# Mutational analysis of a minibinder against methylmalonyl-CoA mutase

Target, from the large subunit of bacterial methylmalonyl-CoA mutase: MGPLFQTPEEAAKQAVENDVHVVGVSSLAAGHKTLVPQIVNELKKLGREDIMVIVGGVIPAQDYDALYKAGAVAIFGPGTSVSAASIKLMELLLQKFE

Starting binder, 94 residues: SLEAIKEKYRSKGVSDEFIERIYNEVKEIYEVDKEGPSPEEALVGFYRLLQDPSEEEVEELYKKLKENKDAIVVFPKRLSKDQIEAILDILLMN

At the site, binder strand 70–73 paired with the target backbone at F5, G24 and S26. Binder helices met target L4, S81–S83 and the helical face from S86 to F97. All structures and binding outcomes here were predicted by computer, not measured.

Each variant was compared with the template, the best design so far. Residues belong to the binder unless labelled as target.

## 1. D33→T, L91→F

D33 hydrogen-bonded to target V82 and S83, and L91 packed against target S86 and I87. Predicted binding fell sharply. Neither replacement held a steady contact, and F46 lost target A85 and S86. The phenylalanine may have been too bulky, though its effect was not isolated.

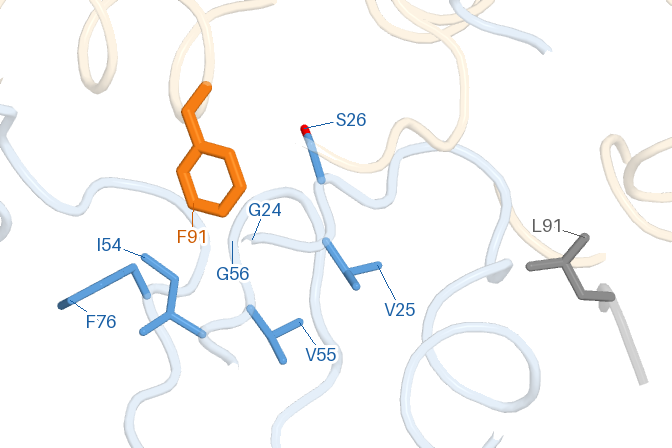
L91→F near target G24–S26, I54–G56 and F76, with the old binder overlaid on the new pose (old side chain gray, new orange, target residues blue). These views use one predicted model apiece and draw its polar contacts as dashes; some don't hold up in repeat predictions, and the text doesn't count them.

## 2. P37→L, K69→R, F75→L

P37 touched target V82, K69 met target L28 and A29, and F75 grazed target V20, V22 and G24. Predicted affinity was essentially flat. L37 still reached V82 of the target, and R69 kept the backbone hydrogen bond to target L28, which probably explains the tolerance.

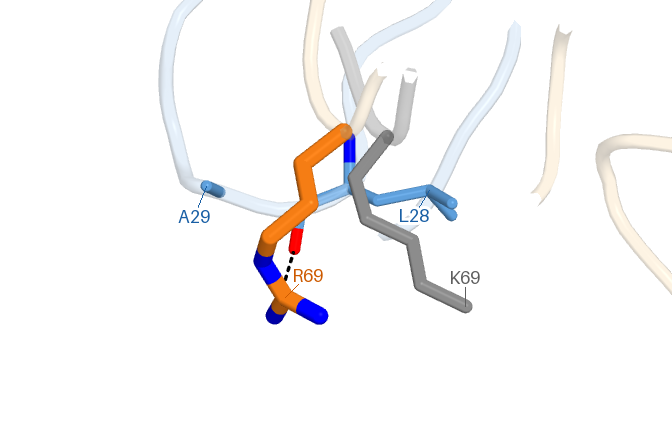
K69→R beside target L28 and A29.

## 3. R78→Y, I84→L

R78 formed a salt bridge with target D19, while I84 nestled against target M90, L93, L94 and F97. The pair strongly disfavored modelled binding. No reliable pose emerged. Losing the charge pair or reshaping the hydrophobic contact could each have been responsible.

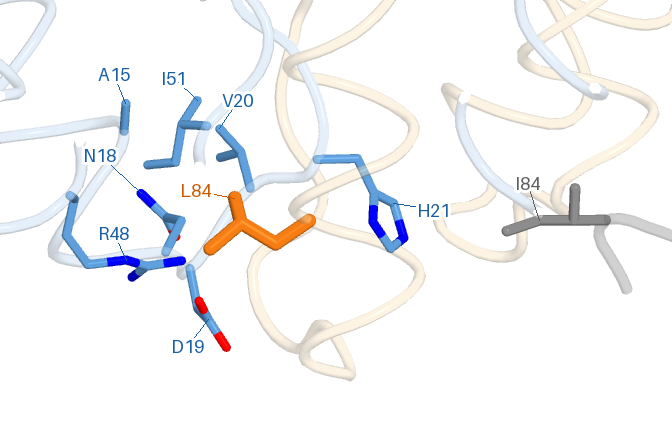
I84→L overlaid on the template's pose, near target A15, N18–H21, R48 and I51.

## 4. L65→I, E85→D

L65 lay against target L4, and E85 against target L94. These mutations were expected to leave binding about as it was. I65 touched target L28 instead and D85 retained its contact, consistent with conservative exchanges.

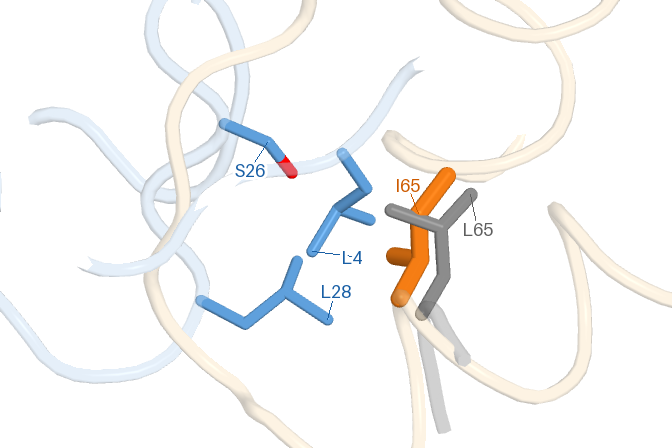
L65→I with target L4, S26 and L28.

## 5. F46→W, D70→L

F46 contacted target A85 and S86, and D70 hydrogen-bonded to the backbone of target L28, A29 and G31. Per the model, binding declined. W46 reached target I54 and F76, but L70 made only glancing contact. Leucine cannot replace a carboxylate's hydrogen bonds, a plausible source of the loss.

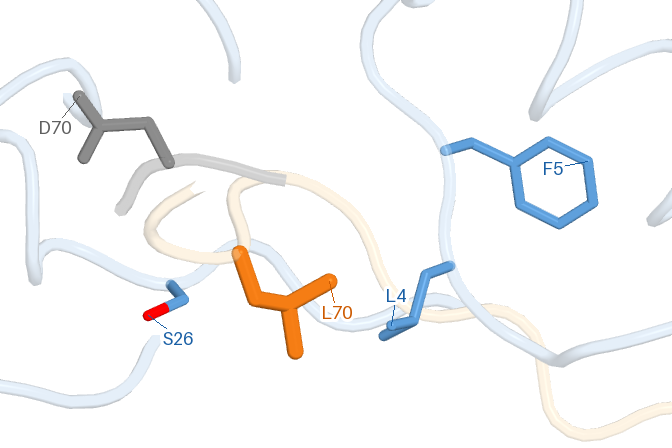
D70→L near target L4, F5 and S26, with the old binder overlaid on the new pose.

## 6. F46→V, K77→R, K81→L

F46 rested on target A85 and S86, K77 had no stable partner, and K81 touched target F97. Predicted binding dropped steeply. The complex could not be placed with confidence, so contacts offered no explanation, although valine would fill much less space than phenylalanine.

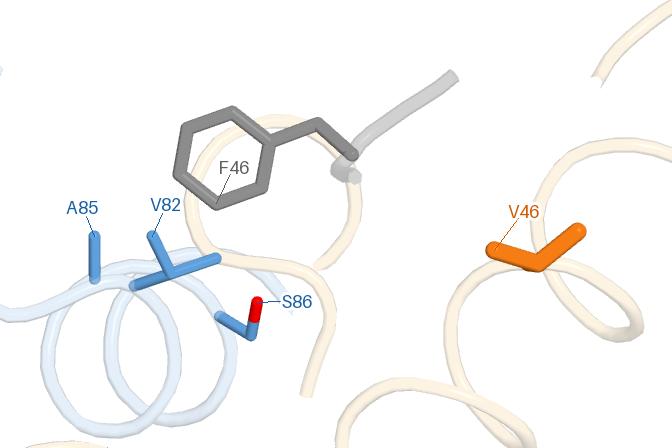
F46→V overlaid on the template's pose, with target V82, A85 and S86.

## 7. D33→K, F75→M

D33 bonded to target V82 and S83, while F75 skimmed target V20, V22 and G24. Computed affinity barely moved. K33 lost its contacts and M75 stayed marginal, but P39 gained target V58 and L43 gained target I54. The aspartate's bonds thus seemed dispensable here, casting more suspicion on L91→F in variant 1.

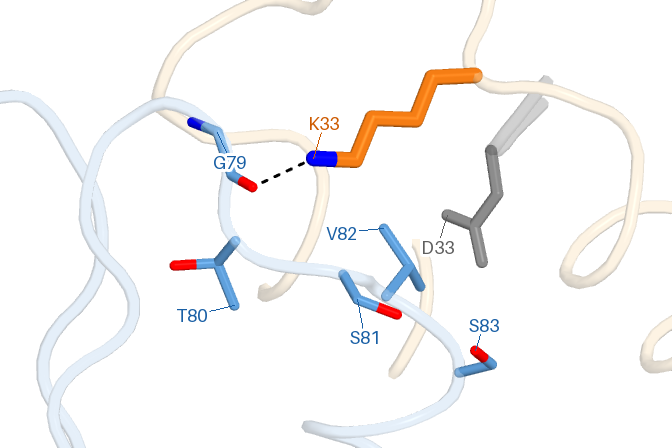
D33→K beside target G79–S83.

## 8. Y30→S, V73→S

Y30 leaned on target S83, and V73 shared a backbone hydrogen bond with target G24. The mutations had a roughly neutral influence on predicted binding. S30 lost contact, suggesting that the ring contributed little. S73 preserved the bond, which needs no particular side chain.

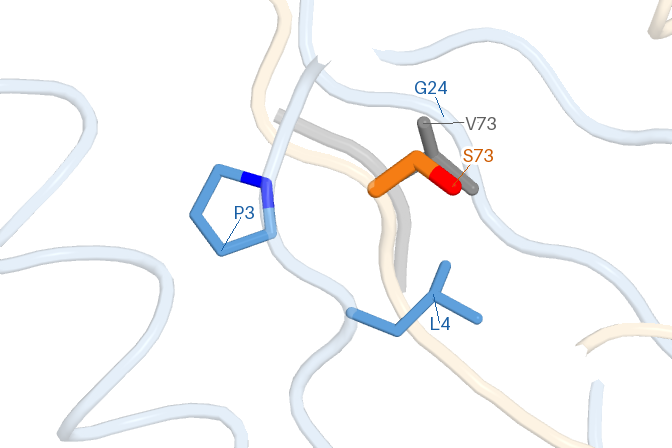
V73→S with target P3, L4 and G24.

## 9. A71→H, F75→W

A71 touched target L4 and paired with the backbone of target S26, while F75 brushed target V20, V22 and G24. Binding was expected to stay about level. H71 kept alanine's contacts, and W75 packed against target V22, G24 and I54. Extra bulk at 75 apparently offered little.

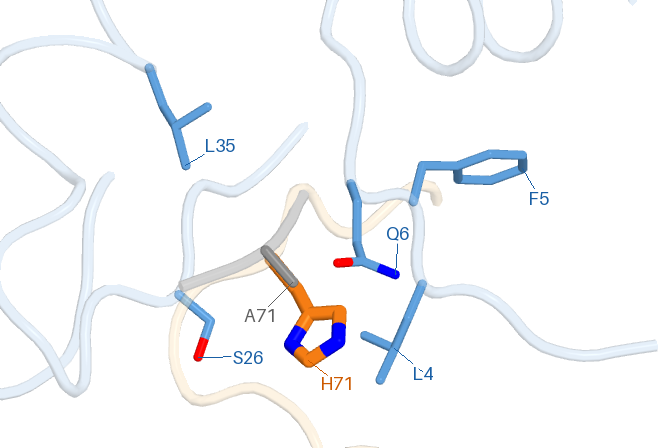
A71→H among target L4–Q6, S26 and L35.

## 10. G45→W, L91→S

G45 had no lasting contact, and L91 sat against target S86 and I87. Modelled binding moved upward, and this variant became the template. W45 packed against target V82, S91 still touched target I87, and L43 gained target I54. New hydrophobic burial by tryptophan may have helped, as may reduced bulk at 91.

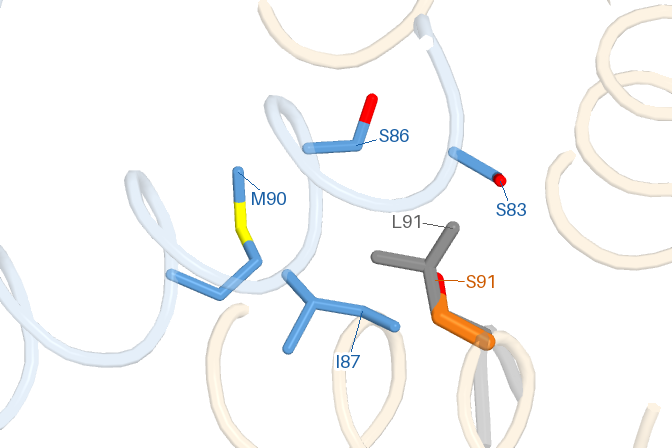
L91→S with target S83, S86, I87 and M90.

## 11. A71→D, V73→A

A71 touched target L4 and bonded to target S26, and V73 bonded to target G24. Predicted binding fell heavily. Both backbone bonds survived, but W45 lost target V82 and L43 lost target I54. Since histidine at 71 and serine at 73 had been tolerated, a negative charge beside target L4 was the likelier cause.

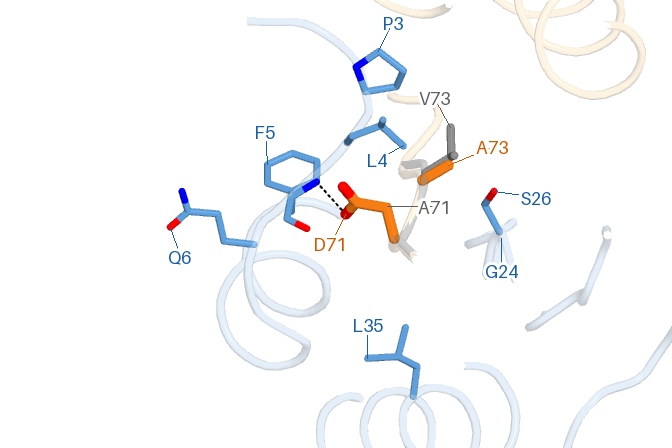
A71→D and V73→A near target P3–Q6, G24, S26 and L35.

## 12. V73→N, K81→M

V73 paired with target G24, and K81 lay against target F97. Computed affinity was far lower. Both contacts persisted, while N68 stopped packing against target Q6. These small shifts did not account for so large a loss.

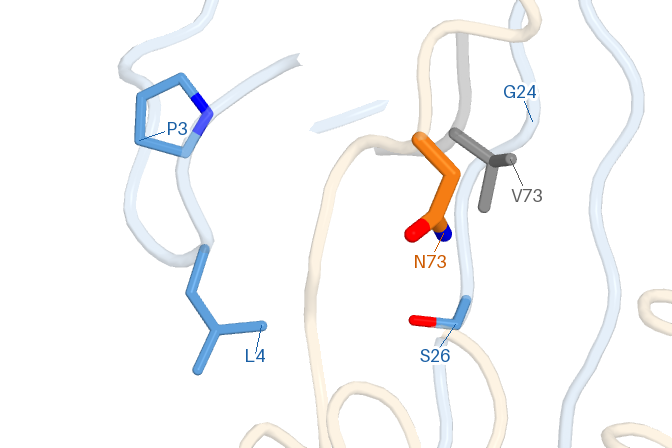
V73→N with target P3, L4, G24 and S26.

## 13. V32→I, P76→L

V32 had no consistent target contact, and P76 touched target N18. The pair strongly disfavored predicted binding. No dependable pose was obtained. Proline may have held the loop after the strand in shape, but this remained conjecture.

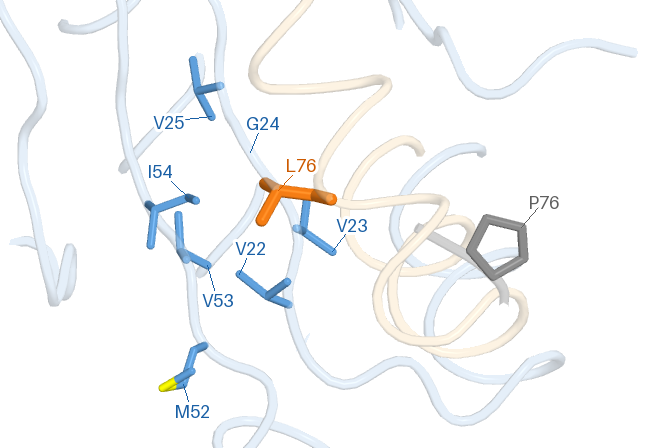
P76→L overlaid on the template's pose, near target V22–V25 and M52–I54.

## 14. L43→Y, A71→V, L88→A

L43 contacted target S26, I54 and G56, A71 met target L4 and S26, and L88 covered target I87, M90 and E91. The mutations were expected to weaken binding. Y43 added hydrogen bonds to the backbone of target V25 and G56, but V71 and L65 lost target L4, and A88 scarcely reached the target. Lost packing may have outweighed the new bonds.

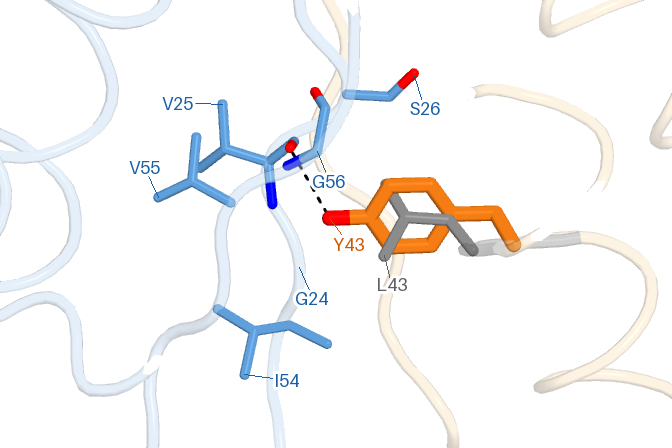
L43→Y between target G24–S26 and I54–G56.

## 15. I29→M, A42→I, L88→K

I29 touched target V82 and S83, A42 grazed target F76 and V82, and L88 covered target I87, M90 and E91. Per the model, binding rose, making this variant the template. M29 extended to target S86, I42 packed against target F76, T80 and V82, and K88 retained target M90 and E91. Fuller packing probably helped. Lysine might also complement target E91, although no salt bridge appeared.

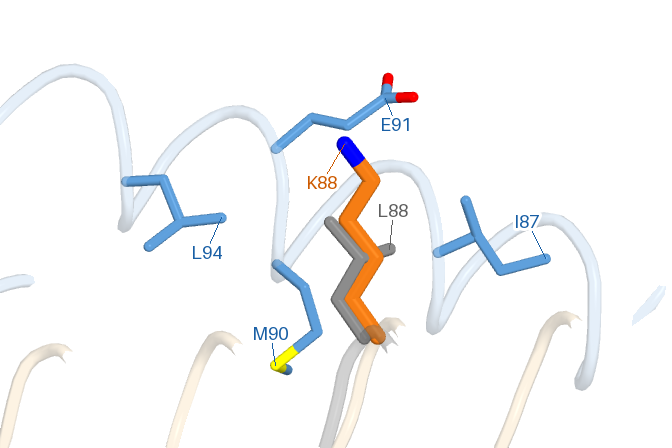
L88→K beside target I87, M90, E91 and L94.

## 16. I42→L, F46→Y, I72→Y

I42 met target F76, T80 and V82, and F46 met target I54, F76, A85 and L89. I72 bonded to target F5 and touched target P8, A11 and I39. Predicted binding went down. Y72 made broader contact, including a hydrogen bond to the backbone of target L35, but L42 lost target V82 and Y46 lost target I54. Poorer fit at these hydrophobic positions may have dominated.

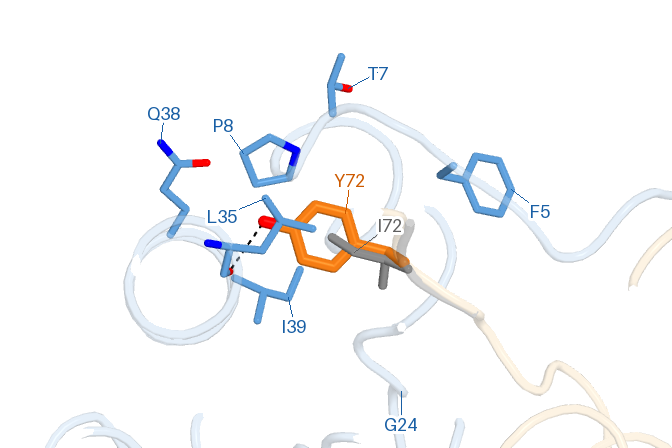
I72→Y among target F5, T7, P8, G24, L35, Q38 and I39.

## 17. D33→E, Y47→R, L49→R

D33 hydrogen-bonded to target S81–S83, Y47 had no steady contact, and L49 grazed target S86. Computed affinity fell sharply. E33 and M29 lost target S83, and neither arginine engaged the target appreciably. Because lysine had been tolerated at 33, disruption of binder helix packing by the arginines was a plausible cause.

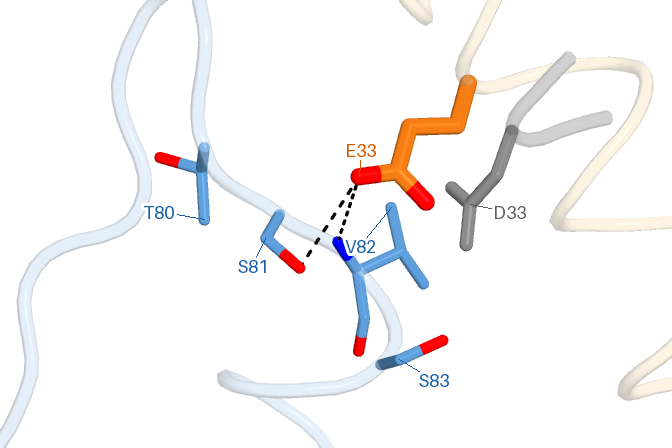
D33→E beside target T80–S83.

## Final design and target preferences

Variant 15 was the best overall, carrying I29→M, A42→I, G45→W, L88→K and L91→S. It had a confidently modelled interface and was predicted to bind far better than the starting design.

Final sequence: SLEAIKEKYRSKGVSDEFIERIYNEVKEMYEVDKEGPSPEEILVWFYRLLQDPSEEEVEELYKKLKENKDAIVVFPKRLSKDQIEAIKDISLMN

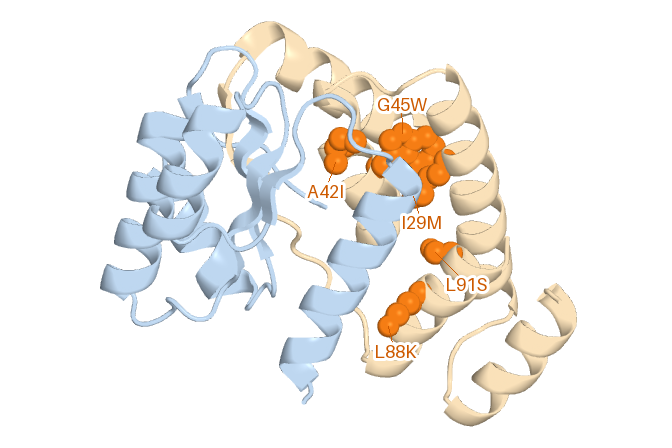
The final complex, with the target pale blue, the binder pale orange and the mutated side chains as orange spheres.

Because mutations were always combined, preferences at single positions were inferred. The predictions favored a strand at 70–73 paired with the target backbone, with aspartate at 70 bonding to the target's S27–G31 segment and hydrophobic I72 against target P8, A11 and I39. They also favored nonpolar coverage of target I54, F76 and V82 by I42, L43, W45 and F46, with M29 alongside. Along the target's last helix, the preferred arrangement was I84 on the hydrophobic face, lysine at 88 near target E91 and a small residue at 91. Positions 30, 37, 65, 69, 75 and 85 tolerated the substitutions tried.

The predictions argued for keeping F46, P76, R78 (paired with target D19), K81 and I84, since every variant altering them fared worse. They also argued against aspartate at 71, asparagine at 73, phenylalanine at 91 and arginines at 47 and 49. Additional contacts from large aromatic residues did not reliably improve predicted binding.